Researcher: A helical phenylalanine, surrounded by binder side chains, marks this site on a DUF5064 family protein.

The target is: MYEPGHLHITHVALQPSEVSYDIHLRYEVNEDPKEGTSMHFTMQGQINDKPFEEQFQLTRDLAFNFAHDASRIAIRHGLPNSASLPIAQHKDYDRIFADIRDKLHAKPGDPVKPEHLE

The starting minibinder is: SKKKKKKILKLIRKLLRIIKKKIKESGDDEEAEKEIEMAEDIVDLLIKQVKNSKDVSSVAQLAIFILIKFGLPNNDEVGEEIVDIFFEIKAILR

Backbone model:
């Protein structure tokens, strides 16, 4: 399930070898007069009933270039019609990376939008 | 910390091997090759981010989240190995 700034993934194991998880990823732009623009992430939830909570950040340029490159990889592999990866999971990640780039705004020298590169 | 980066990079490469093995086992050979190529591209991107980032924990945790998203739904049998690697990376980070 995705909405801008928040990805929530959940799975309940049906077999003993499966992993149960309930994971939230939230992200937002932070503007600091001294440190500049960054993207702050909060990742929290549980995996097989082991809880975790982590906060981390990427600087504007690192976050923008990472999201651009991640989107380019997804496009390069064509959000494959026949891929074994579930298409909904791919689309949620592409929406995340596009939203991250939009929140950070393109600047001169940034890569072009991956959807224009064919 | 350069020692933490080296340990995390080894675990990310180990994670790739586990994912590739399970994709190969669970899929048609042609579809498995396409999925493996994508997983390799994603891991190469993650390795670049770990190498270039001053804050290894931030990049490594995002990398693990992305690998869980791409890996777990495709390979039920890899789940415990992926969870072990995730918490091993967390232990390195604190």
């Amino acid at each position: 399930m995705y909405e801008p700034g928040h990805l929530h993934i959940t799975h309940v194991a049906l077999q003993p070898s499966e992993v149960s998880y309930d994971i939230h990823l939230r992200y937002e732009v932070n503007e600091d007069p001294k440190e500049g623009t960054s993207m702050h992430f909060t990742m929290q939830g549980q995996i097989n009933d082991k809880p975790f909570e982590e906060q981390f950040q990427l600087t504007r340029d690192l976050a923008f270039n990472f999201a651009h490159d991640a989107s380019r990889i997804a496009i390069r592999h064509g959000l494959p019609n026949s891929a074994s990866l579930p298409i909904a999971q791919h689309k949620d990640y592409d929406r995340i990376f596009a939203d991250i780039r939009d929140k950070l705004h393109a600047k001169p020298g940034d890569p072009v939008k991956p959807e224009h590169l064919e | 910390s350069k020692k933490k980066k080296k340990k995390i990079l080894k675990l990310i490469r180990k994670l790739l091997r586990i994912i590739k093995k399970k994709i190969k086992e669970s899929g048609d050979d042609e579809e498995a090759e396409k999925e493996i190529e994508m997983a390799e591209d994603i891991v190469d991107l993650l390795i670049k981010q770990v190498k270039n980032s001053k804050d290894v924990s931030s990049v490594a945790q995002l990398a693990i989240f992305i690998l869980i998203k791409f890996g777990l739904p495709n390979n039920d049998e890899v789940g415990e190995e992926i969870v072990d690697i995730f918490f091993e990376i967390k232990a390195i980070l604190r």

How do they meet?

Modeller: All structures and binding effects here are computed, with nothing measured. Binder helix 2 lies against that residue, the target's Phe66, and its helical neighbours. Helix 3 also reaches a hydrophobic strand surface, and helix 4 covers the target's Val19, Ile47 and Phe52. Substituted residues always belong to the binder.

Researcher: Is phenylalanine 70 to methionine harmful or helpful?

Modeller: Harmful, the prediction suggests. Phe70 rests against the target's Leu85 and Tyr93, where a flexible chain may replace a ring poorly. The mutant cannot be placed reliably, so its contacts are unknown.

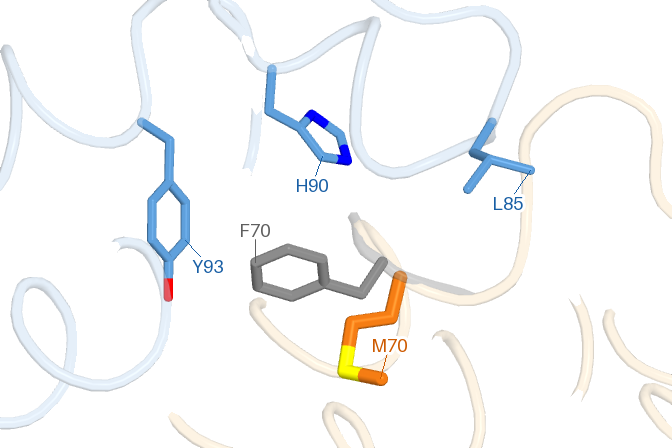
Phenylalanine 70 to methionine, with the old side chain gray, the new one orange, and target Leu85, His90 and Tyr93 blue. In every panel, a dashed line is a polar contact in that particular model; the description keeps to bonds found in a majority of the models.

Researcher: Are phenylalanine 65 to isoleucine and glycine 79 to leucine expected to increase affinity?

Modeller: No, a decrease is expected. Phe65 sits among the target's Leu7, Ile9, Ile23, Leu25 and Met43, while Gly79 grazes target Ser17 and Val19. Lost packing or added bulk could be responsible, but there is no dependable structure to consult.

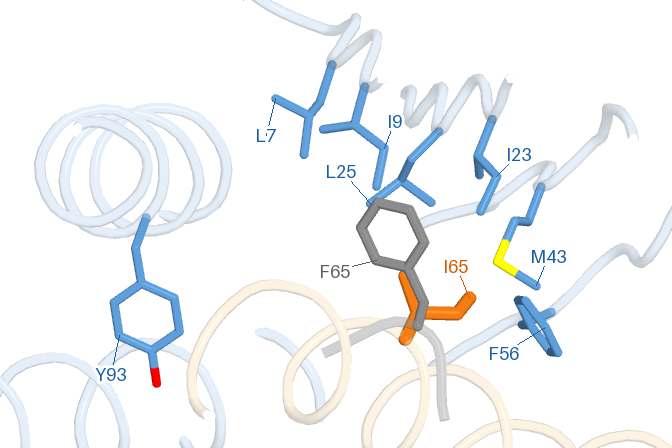
Phenylalanine 65 to isoleucine, with target Leu7, Ile9, Ile23, Leu25 and Met43.

Researcher: Tell me if lysine 69 to leucine with glutamate 80 to glutamine compromises binding.

Modeller: It doesn't; predicted binding strengthens. The binder shifts, and position 69 trades the target's Ile9 and Tyr93 for Phe97. Position 80, previously peripheral, now hydrogen bonds to the target's Asn48 and Glu18 backbone. Removing charges beside hydrophobic residues and an acidic loop plausibly helps. Both substitutions are kept.

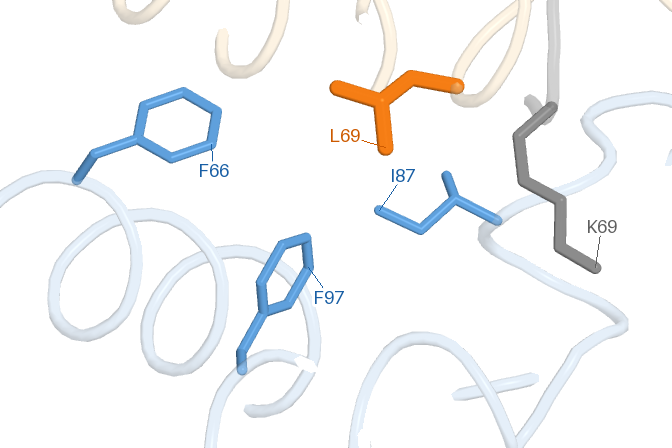
Lysine 69 to leucine, with the old binder laid onto the new pose beside target Phe66, Ile87 and Phe97.

Researcher: If the best design so far acquires glutamate 35 to aspartate and phenylalanine 65 to serine, which way would binding move?

Modeller: Downward, by prediction. In an altered pose, position 35 exchanges a hydrogen bond to target Ser84 for one to His77 and a salt bridge with Arg76. Ser65 gives up the ring's packing against target Leu25, Phe41 and Phe56, which may outweigh those polar gains.

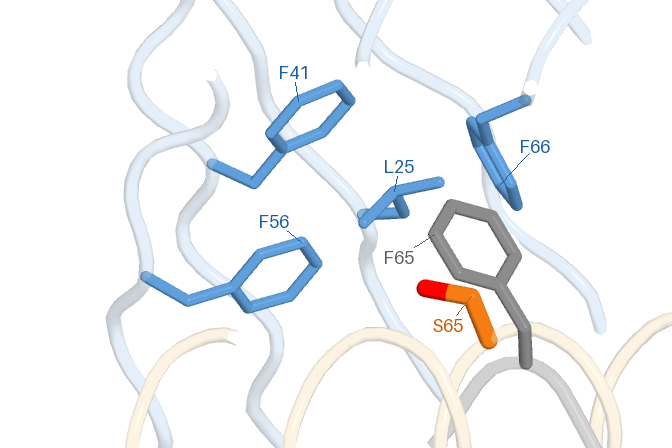
Phenylalanine 65 to serine, with target Leu25, Phe41, Phe56 and Phe66.

Researcher: Do serine 58 to aspartate, glutamine 61 to arginine, phenylalanine 65 to tryptophan and isoleucine 66 to threonine strengthen or weaken the complex?

Modeller: They strengthen the modelled complex, and all carry forward. Trp65 keeps the phenylalanine's partners and adds the target's Met43, Phe66 and a hydrogen bond to the Thr42 backbone, which phenylalanine cannot donate. Arg61 gains a salt bridge with target Glu54, Asp58 meets target Phe56, and Thr66 makes little contact. The binder also resettles, so no substitution earns sole credit.

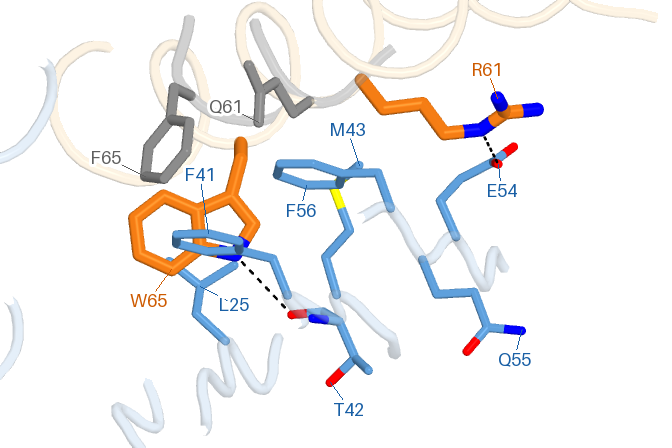
Phenylalanine 65 to tryptophan and glutamine 61 to arginine, with target Phe41, Thr42, Met43, Glu54 and Phe56.

Researcher: Is the mutant with tryptophan 65 to serine, leucine 69 to isoleucine, glutamine 80 to tyrosine and phenylalanine 86 to methionine a stronger binder?

Modeller: No, it is predicted to be weaker. Ser65 retains only the target's Met43 and Phe56, and Ile69 leaves target Tyr93 and Phe97 for Leu7 and Ile9. Positions 80 and 86 largely keep their partners, so I suspect the helix 3 changes.

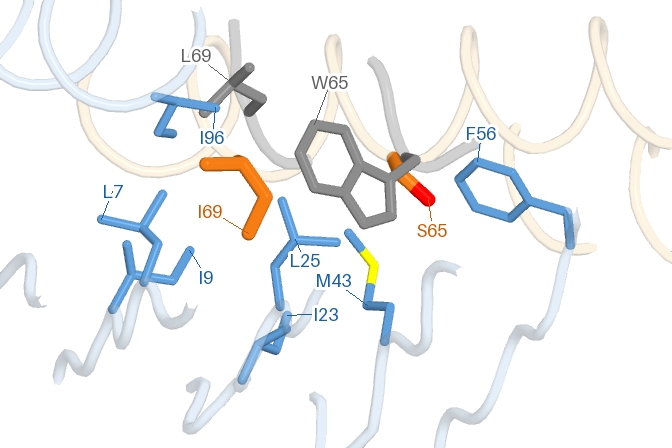
Tryptophan 65 to serine and leucine 69 to isoleucine, with target Leu7, Ile9, Leu25, Met43 and Phe56.

Researcher: Is leucine 62 to tyrosine harmful or helpful?

Modeller: Very harmful, as computed. The binder's Leu62 fits against target Phe56, Leu58 and Phe66. Tyrosine also reaches target Phe41, but the binder moves, Trp65 loses that same residue, and Arg61 and Ile64 lose target Met43. The larger ring seems to displace its neighbours.

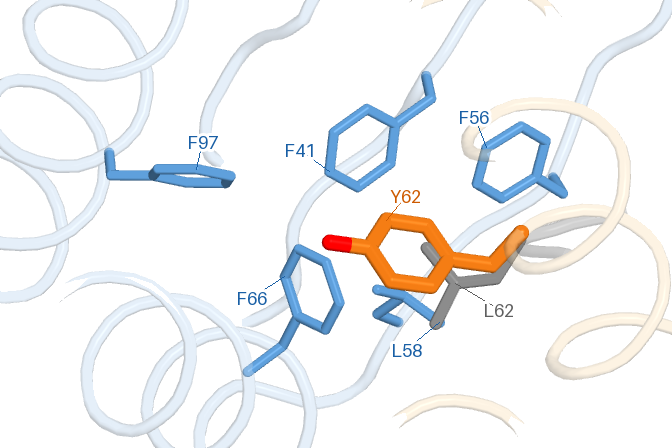
Leucine 62 to tyrosine, with target Phe41, Phe56, Leu58 and Phe66.

Researcher: Is isoleucine 64 to methionine expected to increase affinity?

Modeller: Yes, an increase is expected, and methionine stays. Either side chain touches the target's Met43, but now the binder's Phe86 reaches it too, and Phe87 meets target Ile47. An unbranched, flexible chain may let helix 4 settle closer.

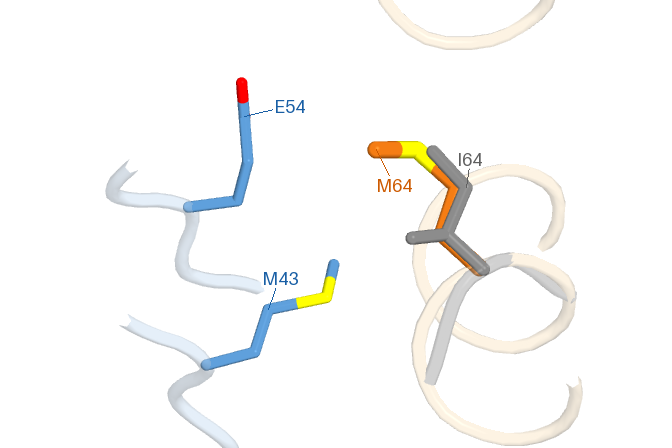
Isoleucine 64 to methionine, with target Met43 and Glu54.

Researcher: Tell me if glutamate 37 to lysine, methionine 64 to tyrosine, leucine 69 to isoleucine and phenylalanine 70 to tryptophan compromise binding.

Modeller: Yes, predicted binding is severely compromised. Tyr64 swaps packing against target Met43 for a hydrogen bond to Glu54. Ile69 and Trp70 both lose target Phe97, and Trp70 also leaves target Ala70, Ala74 and Leu79. Position 37 stays marginal. The pose changes, perhaps to accommodate the bigger rings.

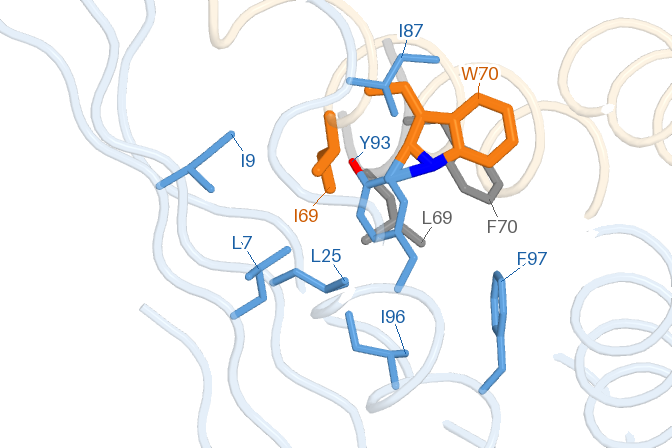
Leucine 69 to isoleucine and phenylalanine 70 to tryptophan, with target Ile9, Leu25, Ile87, Tyr93 and Phe97.

Researcher: Suppose the best design so far acquires glutamine 49 to leucine. Where does binding go?

Modeller: Probably nowhere; the prediction stays flat. Glutamine skims the target's Phe66, and leucine only brushes that and the target's Leu62, apparently burying too little to matter. Glutamine remains.

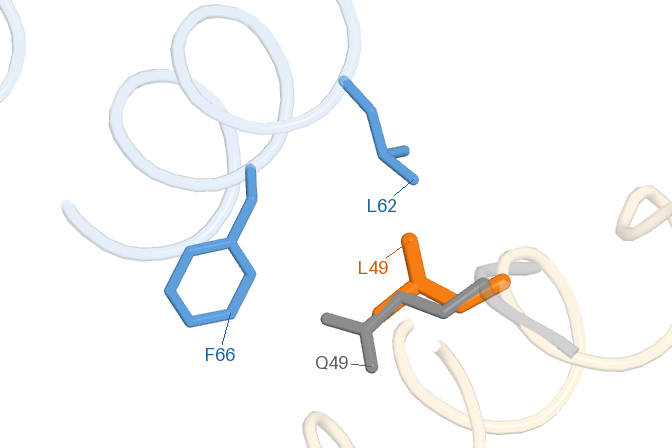
Glutamine 49 to leucine, with target Leu62 and Phe66.

Researcher: Do leucine 45 to phenylalanine, phenylalanine 70 to glycine, leucine 72 to glutamine and phenylalanine 87 to tyrosine strengthen or weaken the complex?

Modeller: They weaken it in the model. As the binder repositions, Gly70 holds no lasting contact, Phe45 loses target Ala70 and Ile73, and Gln72 leaves target Tyr21 for Ile9. Tyr87 adds a hydrogen bond to the target's Lys50 backbone, seemingly too little to repay the lost hydrophobic packing.

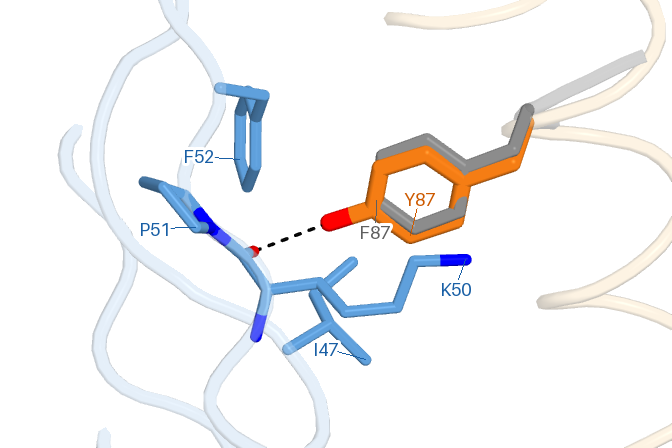
Phenylalanine 87 to tyrosine, with target Ile47, Lys50 and Phe52.

Researcher: Is the mutant with methionine 38 to leucine and valine 83 to alanine a stronger binder?

Modeller: No, it is predicted to bind about as well, and is not adopted. Leu38 keeps methionine's partners, target His77 and Leu79. Ala83 nearly loses target Val19 and Ile47, suggesting that valine's packing there contributes little.

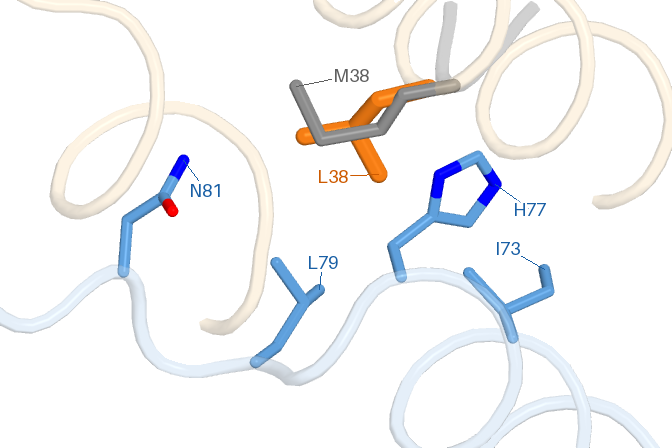
Methionine 38 to leucine, with target Ile73, His77, Leu79 and Asn81.

Researcher: Are arginine 61 to methionine, leucine 62 to asparagine, asparagine 74 to lysine and glutamine 80 to histidine harmful or helpful?

Modeller: Very harmful together, by prediction. Met61 cannot form the salt bridge with target Glu54, and Asn62 puts a polar amide among leucine's hydrophobic partners. Lys74, in a loop, loses hydrogen bonds to target Asn81 and Tyr93. His80 gains bonds to the backbone of target Pro16 and Ser17 but drops Asn48. Any of these could contribute.

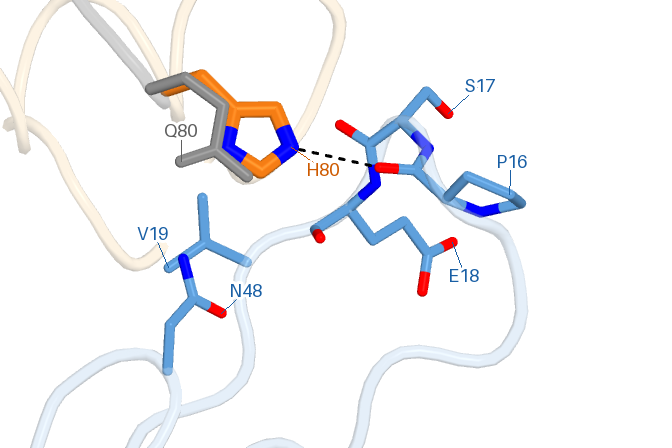
Glutamine 80 to histidine, with target Pro16, Ser17, Glu18, Val19 and Asn48.

Researcher: Is methionine 38 to leucine alone expected to increase affinity?

Modeller: No change is expected. Both side chains lie against the target's His77 and Leu79, which seem to accept either medium-sized hydrophobic residue. Methionine stays.

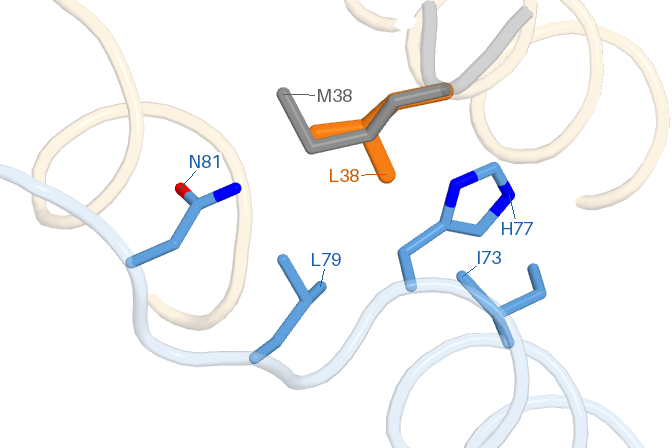
Methionine 38 to leucine, beside target His77 and Leu79.

Researcher: Tell me if lysine 34 to glutamate with arginine 94 to asparagine compromises binding.

Modeller: No, modelled binding is intact, though neither is kept. Neither original residue has a stable target partner; Glu34 merely grazes target His77, and Asn94, at the binder's end, remains free.

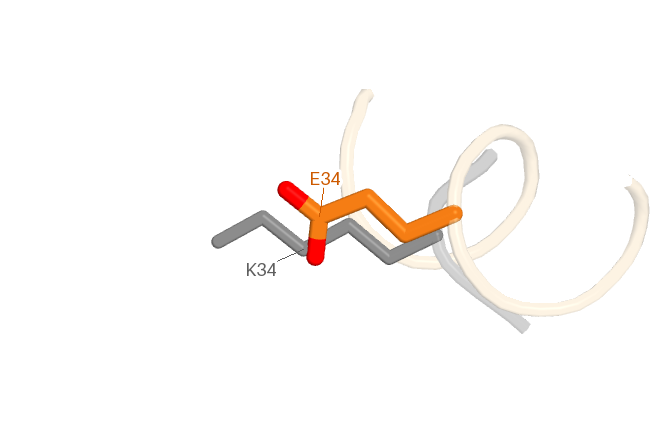
Lysine 34 to glutamate, with no target residue close enough to draw.

Researcher: If the best design so far takes methionine 38 to leucine and lysine 90 to arginine, which way would binding move?

Modeller: It is expected to stay level, so the design is unchanged. Leu38 again keeps its contacts. Arg90, like lysine, lies against target Phe52 and pairs with Glu54, so either long, positive side chain appears to serve.

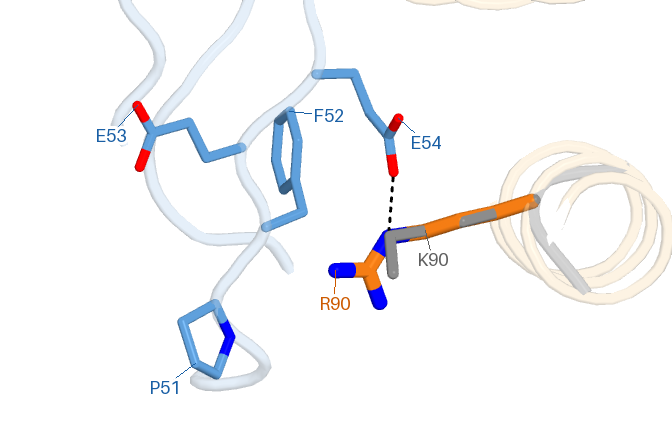
Lysine 90 to arginine, with target Phe52 and Glu54.

Researcher: Does lysine 34 to glutamate alone strengthen or weaken the complex?

Modeller: Neither, as computed, and lysine remains. This helix 2 position goes from no lasting contact to a glancing one with target His77, probably too remote for charge reversal to register.

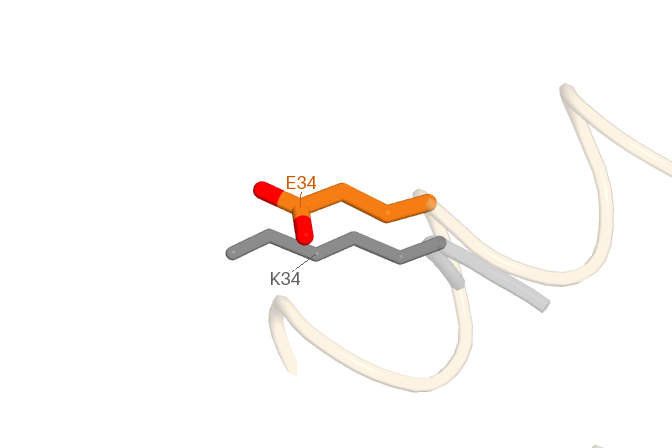
Lysine 34 to glutamate, without any target residue near enough to show.

Researcher: Is the mutant with leucine 62 to tryptophan and isoleucine 68 to methionine a stronger binder?

Modeller: No, it is predicted to be much weaker. Trp62 adds the target's Phe41 and Phe97, but Met68 abandons target Ile23, Leu25, Met43 and Phe52 for Ile47. The binder shifts, and its Lys48 loses a salt bridge with target Asp69. Crowding at 62 would echo the tyrosine result, although Met68 may share the blame.

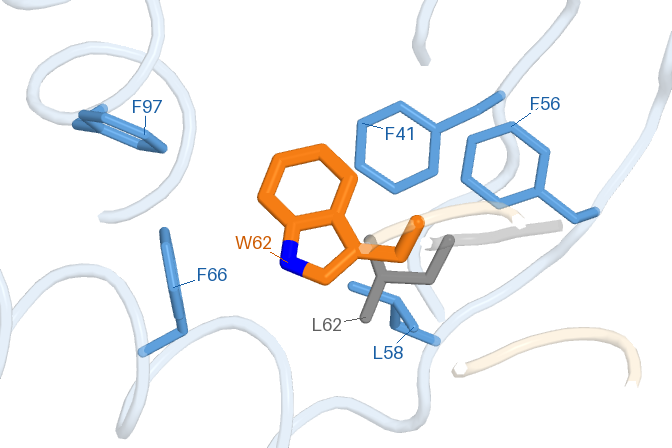
Leucine 62 to tryptophan, with target Phe41, Phe56, Leu58, Phe66 and Phe97.

Researcher: Which design is best overall?

Modeller: The one carrying Asp58, Arg61, Met64, Trp65, Thr66, Leu69 and Gln80. Its predicted binding is far better than the starting design's, and its interface is modelled with confidence.

Its sequence is: SKKKKKKILKLIRKLLRIIKKKIKESGDDEEAEKEIEMAEDIVDLLIKQVKNSKDVSDVARLAMWTLILFGLPNNDEVGQEIVDIFFEIKAILR

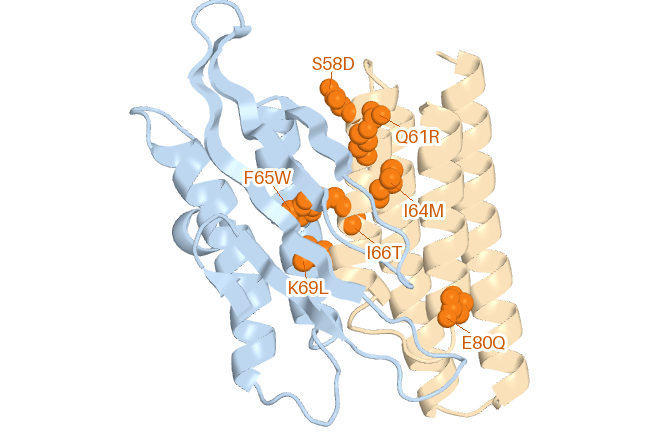
The whole final complex, with the target pale blue, the binder pale orange and side chains that differ from the start as orange spheres.

Researcher: What does this target want from a binder?

Modeller: The predictions favor a closely fitted hydrophobic face on helix 3. That means a large aromatic at 65 against the target's strands, leucine at 62, flexible methionine at 64, isoleucine at 68, and Leu69 and Phe70 beside target Tyr93 and Phe97. Of these, only 62, 64 and 70 are varied alone, so the other preferences are less certain.

Around that core, the favored design sets Leu45 against the target's helix, and Phe86 and Phe87 against target Ile47 and Phe52. Its polar residues complement the rim: Arg61 and a positive residue at 90 pair with target Glu54, Asp41 with target Arg76, and Lys48 with target Asp69, while Asn74 and Gln80 hydrogen bond to target loops. Binder positions 34, 38, 49, 83 and 94 tolerate the substitutions tried.

The predictions argue against bulky rings at 62 and, more tentatively, against shrinking 65 or replacing Phe70. Extra contacts at one position appear to be a poor trade when they pull its neighbours off the target.